A protein surface that mixes hydrocarbon with charge poses a double problem: a partner must cover the nonpolar groups without leaving the charged ones stripped of water and unpaired. The target here, a DUF952 domain-containing protein from Pseudoalteromonas phenolica, offers such a site, with prolines, isoleucines and aromatic rings lying among glutamates and a lysine. The binder is a nanobody. All structures and binding outcomes described are computed predictions, not measurements.

Target sequence: MKSAIYLILPRTQVADVLAQPFYITPSIESEGFIHACSELQIDYVVARFYEDKGPLALLKVDPDLITAEVKYEGATNNPELGLFPHIYGPLNTSAVVEVSELKYQ

Starting binder: EVQLLESGGGEVQPGGSLRLSCAASGFTFSDKAMSWYRQAPGKQREWVSMILKDGTTWYAESVKGRFTISRDNAKNTLYLQMSSLRAEDTAVYYCAKLKDEDWESGWLAEFYWGQGTLVTVKP

In silico, K32F in CDR1 together with A109V in CDR3 should lower affinity relative to the starting binder. Binder K32 only grazes target E29, whereas A109 rests against target I24 and T25 and shares a backbone hydrogen bond with I24. A branched valine may crowd that close approach, but the mutant has no reliable modelled pose, and either change could be responsible.

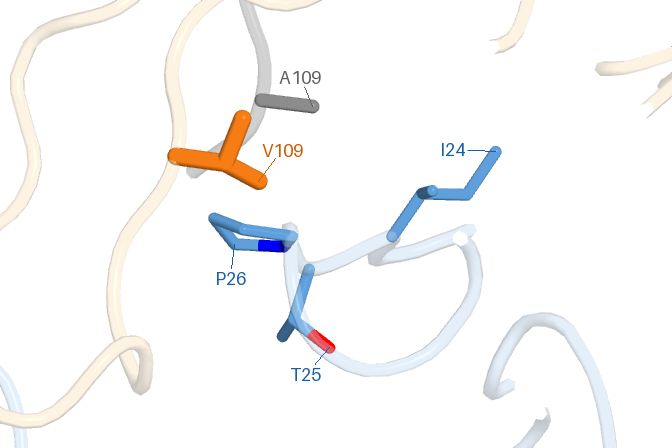
A109V beside target I24, T25 and P26, with the old side chain gray, the new one orange and target residues blue. Throughout, dashed lines are the polar contacts of just the one model drawn; the text counts only contacts that most of the models share.

Introducing E104D into CDR3 lowers predicted affinity. The glutamate forms a salt bridge with target K53. Aspartate keeps the charge but is a methylene shorter, so it may not reach as well, although its position is uncertain.

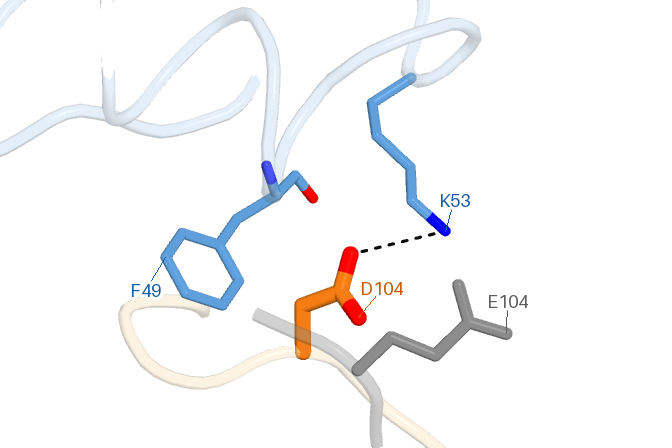
E104D with target F49 and K53.

A33D in CDR1, compared with the best design so far, produces looser predicted binding. The alanine lies against target E29 and hydrogen-bonds to it through its backbone. No dependable structure emerges for the mutant, but repulsion between neighbouring carboxylates is a plausible cause.

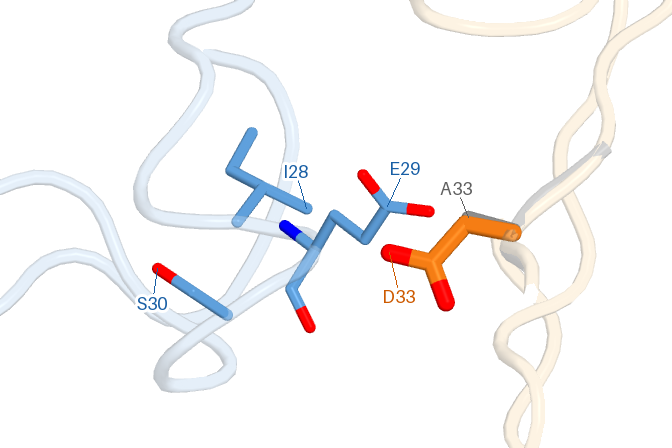
A33D, laid onto the earlier pose, with target I28, E29 and S30.

The computed affinity of the mutant carrying M50F in CDR2 and G106L in CDR3 is lower. Binder M50 covers target I24 and I28, while G106 skims target Y23, T25 and P26. Either a rigid ring or a side chain in place of glycine could disturb the fit; the complex is too uncertain to say which.

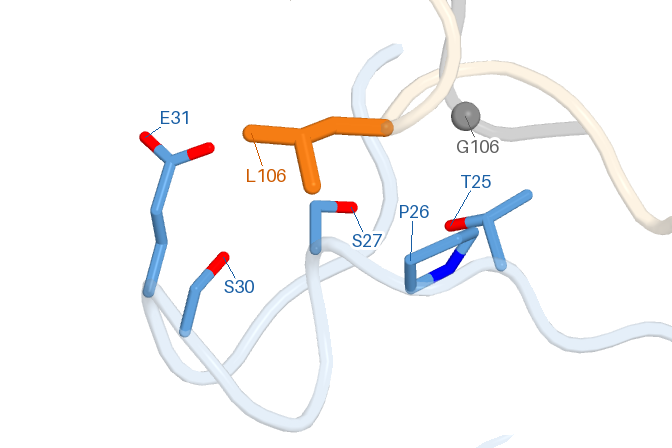
G106L with target T25, P26, S27, S30 and E31.

For the CDR3 mutant W103Y, modelled binding is weaker than that of the best design so far. The tryptophan sits against target P26, and proline rings pair well with broad aromatic faces. Tyrosine, which cannot be placed with confidence, presumably offers less cover.

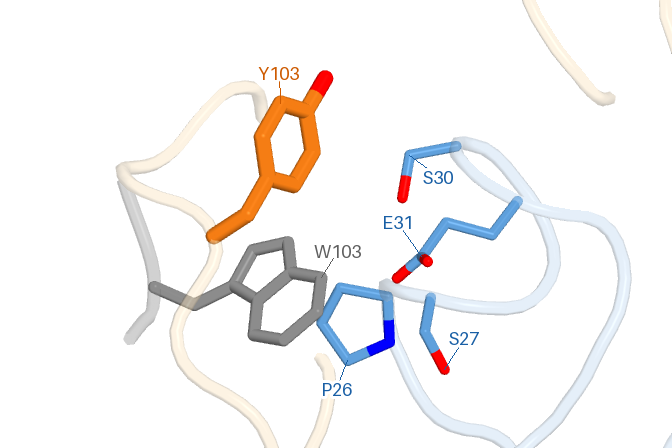
W103Y, superimposed on the earlier pose, with target P26, S27, S30 and E31.

The W107Y mutant, also in CDR3, is predicted to keep its affinity. Tryptophan touches target P10, Y50 and K53, while tyrosine retains only P10. Binder framework residues E46 and A60 also lose their contacts with target P21 and F22. These contacts appear to contribute little, and with no gain the change is not carried forward.

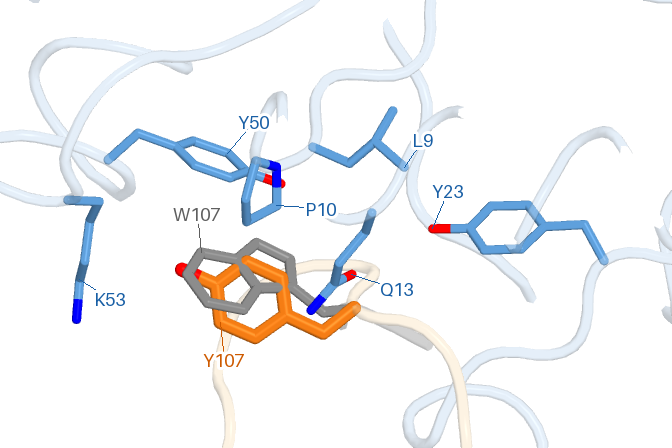
W107Y with target residues including P10, Y50 and K53.

In silico, L108Y in CDR3 should lower affinity. The leucine leans on target Y23. A longer, stiffer side chain ending in a hydroxyl may suit that spot less well, though there is no trustworthy pose to show it.

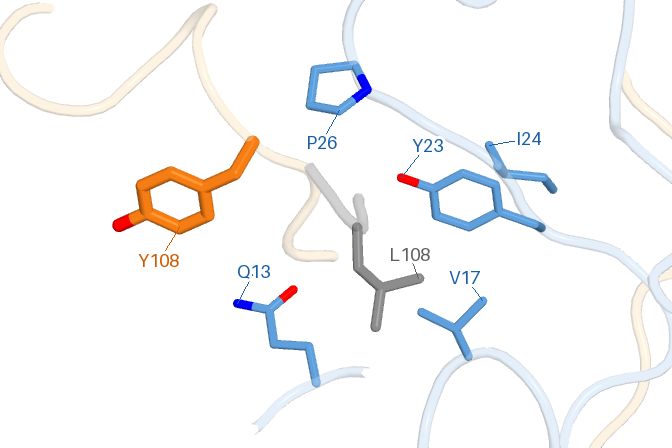
L108Y, laid onto the earlier pose, near target Q13, V17 and Y23.

Introducing A109R into CDR3 lowers expected affinity. The mutant's geometry is unresolved, but arginine is a large, charged replacement for a methyl group lying against target I24 and T25. As with valine, added bulk may interfere with the backbone hydrogen bond to I24.

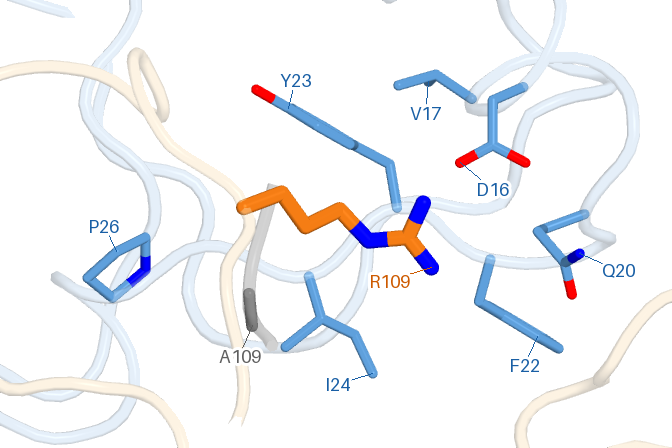
A109R with target residues including D16, Q20, Y23 and I24.

S105W in CDR3, compared with the still unchanged starting binder, produces tighter predicted binding. Serine contributes only a backbone hydrogen bond to target Y50. Tryptophan preserves that bond and settles among target H35, A36, V45, F49, Y50 and F84. Burying an indole in this largely aromatic, nonpolar pocket probably explains the gain, and the mutant becomes the best design so far.

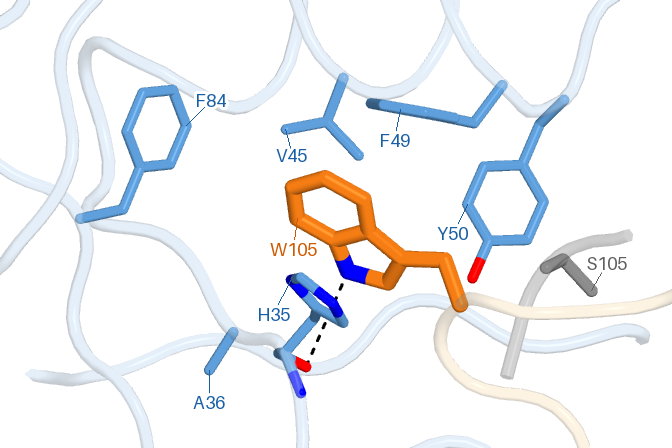
S105W with target H35, A36, V45, F49, Y50 and F84.

Against that design, the computed affinity of the CDR2 mutant W58Y is far lower. The tryptophan spans target I28, Y88, G89 and P90 and hydrogen-bonds to the backbone of Y88. No firm pose is obtained for tyrosine, whose smaller ring and differently placed donor may be unable to do both jobs.

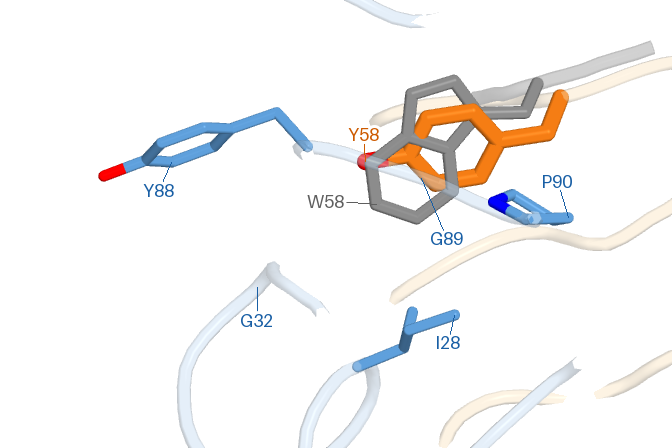
W58Y with target I28, G32, Y88, G89 and P90.

With L52I in CDR2 and L108M in CDR3, modelled binding is weaker than that of the best design so far. Binder L52 packs against target I28, whereas isoleucine only brushes I28, E29 and G32. At binder position 108, methionine keeps the backbone hydrogen bond to target Q13 and the V17 contact that leucine makes in this design, but exchanges target Y23 for D16. Both changes give up nonpolar contact, so either could account for the loss.

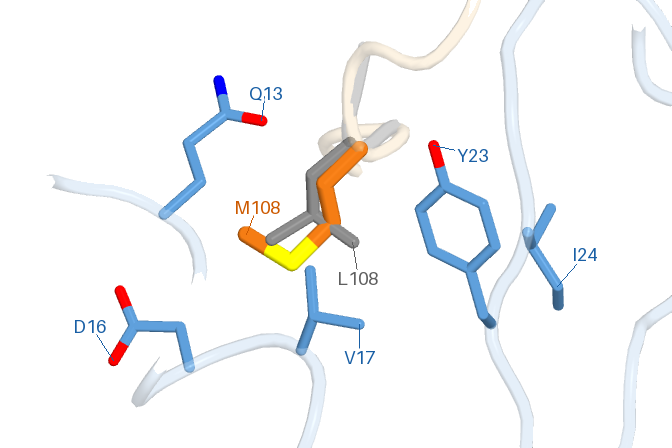
L108M with target Q13, D16, V17, Y23 and I24.

The CDR3 mutant L98Y is predicted to lose much affinity. The leucine lies against target P26 and E29. Without a credible structure for the mutant, this result alone cannot distinguish an effect of the ring from one of its hydroxyl.

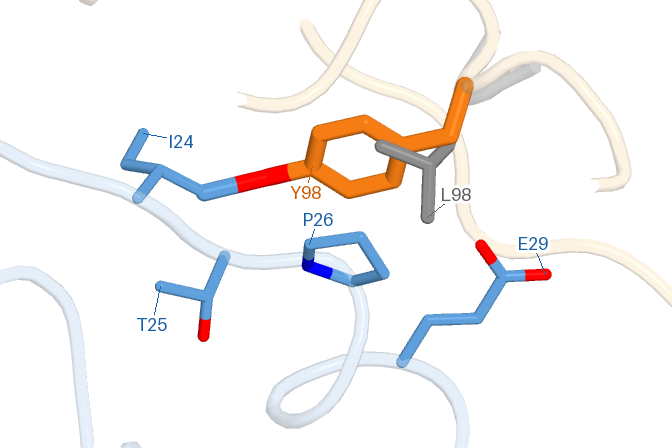
L98Y with target I24, T25, P26 and E29.

In silico, A33R in CDR1 combined with W105I in CDR3 should lower affinity sharply. Arginine could complement target E29 in charge, yet may be too large for the place alanine occupies beside it. Isoleucine probably fills less of the pocket around target F49 and F84 than tryptophan does. The pose is uncertain, and the two effects cannot be separated.

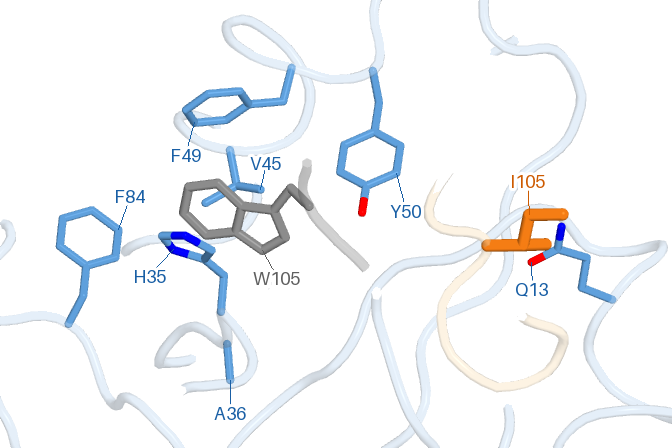
W105I, overlaid on the earlier pose, near target H35, V45, F49, Y50 and F84.

Introducing W107A into CDR3 leaves predicted affinity about the same. The tryptophan's contact with target P10 gives way to an alanine contact with P26, and binder E104 gains contact with target F49. The large ring again seems dispensable, but the best design so far retains it.

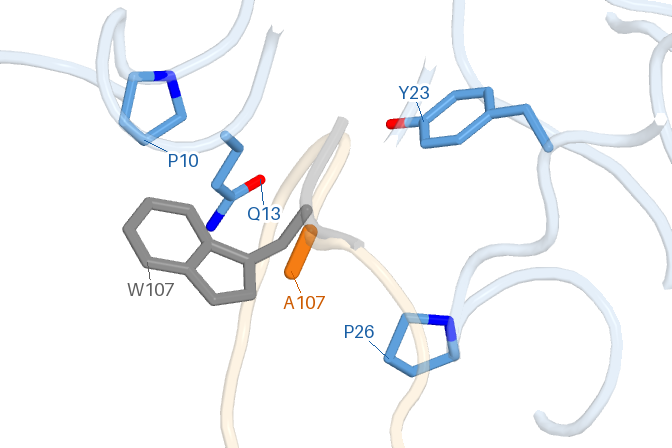
W107A with target P10, Q13, Y23 and P26.

L98F in CDR3 produces tighter computed binding and is carried forward alongside S105W. Phenylalanine keeps the contacts with target P26 and E29 and also reaches I24, while binder D100 no longer sits close to the like charge of E29. Both effects may help. Since a ring is accommodated here, the loss with tyrosine points to its hydroxyl, which may clash or be buried without a partner.

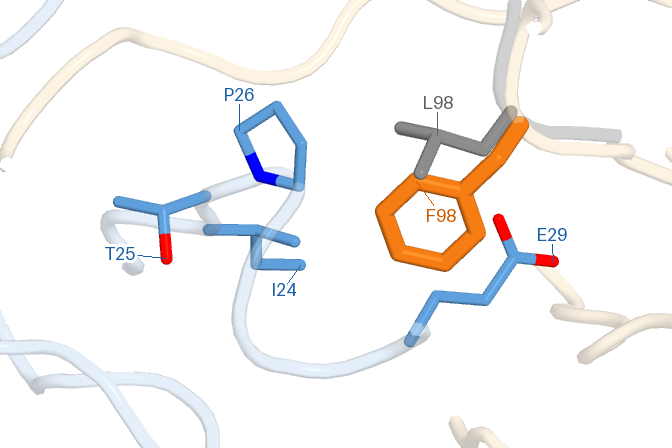
L98F with target I24, T25, P26 and E29.

The predicted affinity of the mutant combining K32R in CDR1 with W107A in CDR3 is higher than that of the best design so far, and both changes are kept. Where lysine hardly meets target E29, arginine forms a salt bridge, an interaction well suited to its flat guanidinium group. Alanine at binder position 107 touches target P26 in place of P10 and Y50. Because W107A alone is neutral in the preceding design, K32R is the likelier source of the gain.

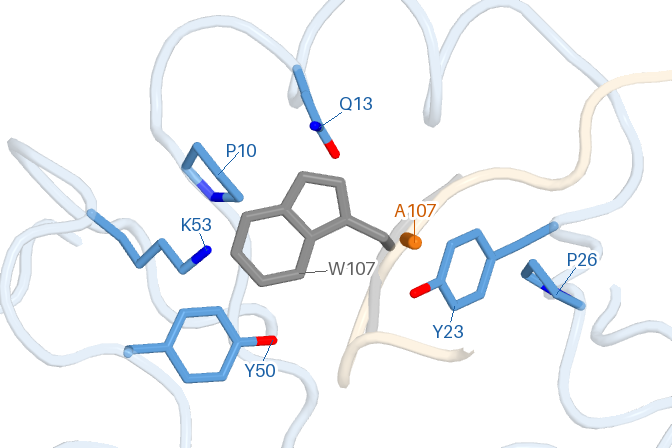
W107A with target P10, Q13, Y23, P26, Y50 and K53.

For the CDR2 mutant W58Q, modelled binding is weaker, and the change is set aside. Glutamine keeps the hydrogen bond to the backbone of target Y88 and still touches G89, but loses I28 and P90. The salt bridge from binder E104 to target K53 also disappears. Taken with W58Y, this suggests that neither a donor nor a smaller ring replaces the full indole.

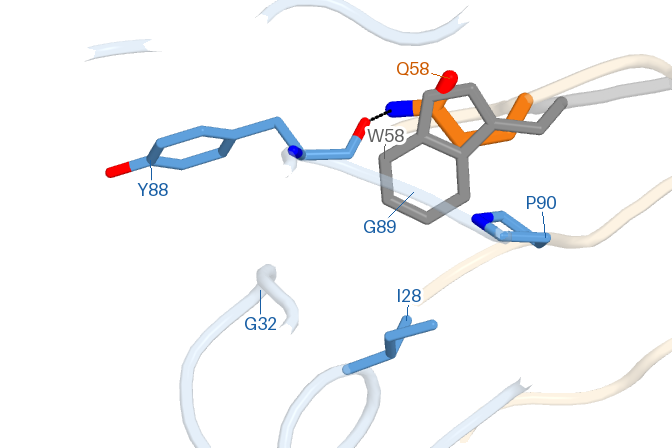
W58Q with target I28, G32, Y88, G89 and P90.

The best design overall carries K32R, L98F, S105W and W107A. Its interface is modelled with confidence, and it is predicted to bind far better than the starting binder.

Final binder: EVQLLESGGGEVQPGGSLRLSCAASGFTFSDRAMSWYRQAPGKQREWVSMILKDGTTWYAESVKGRFTISRDNAKNTLYLQMSSLRAEDTAVYYCAKFKDEDWEWGALAEFYWGQGTLVTVKP

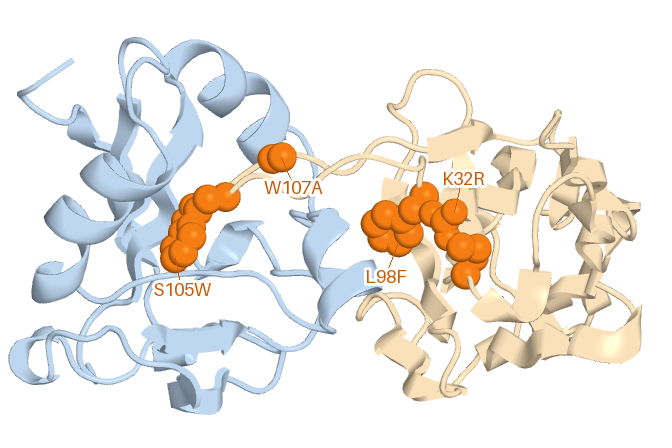
The whole final complex, with the target pale blue, the binder pale orange and side chains that differ from the start as orange spheres.

For this target, the predictions favor a binder that sets aromatic side chains against the nonpolar patches: W105 in the pocket lined by target H35, F49, Y50 and F84, F98 against target I24 and P26, and W58 across target I28 and the loop from Y88 to P90. Tryptophan is also preferred to tyrosine at binder position 103, which in the final model meets target S27, H35 and F49. The charged groups appear to need opposite charges with enough reach, binder R32 for target E29 and binder E104 for target K53.

Elsewhere on the binder, the predictions favor alanine at 33 and 109, where the backbone bonds to the target, and leucine at 108. They give no reason to replace M50, L52 or G106, although these are changed only in double mutants. Position 107 tolerates large or small side chains. The features to avoid are a hydroxyl on the ring at 98, a smaller side chain at 58, a shortened acid at 104, and bulk or charge at 33 and 109.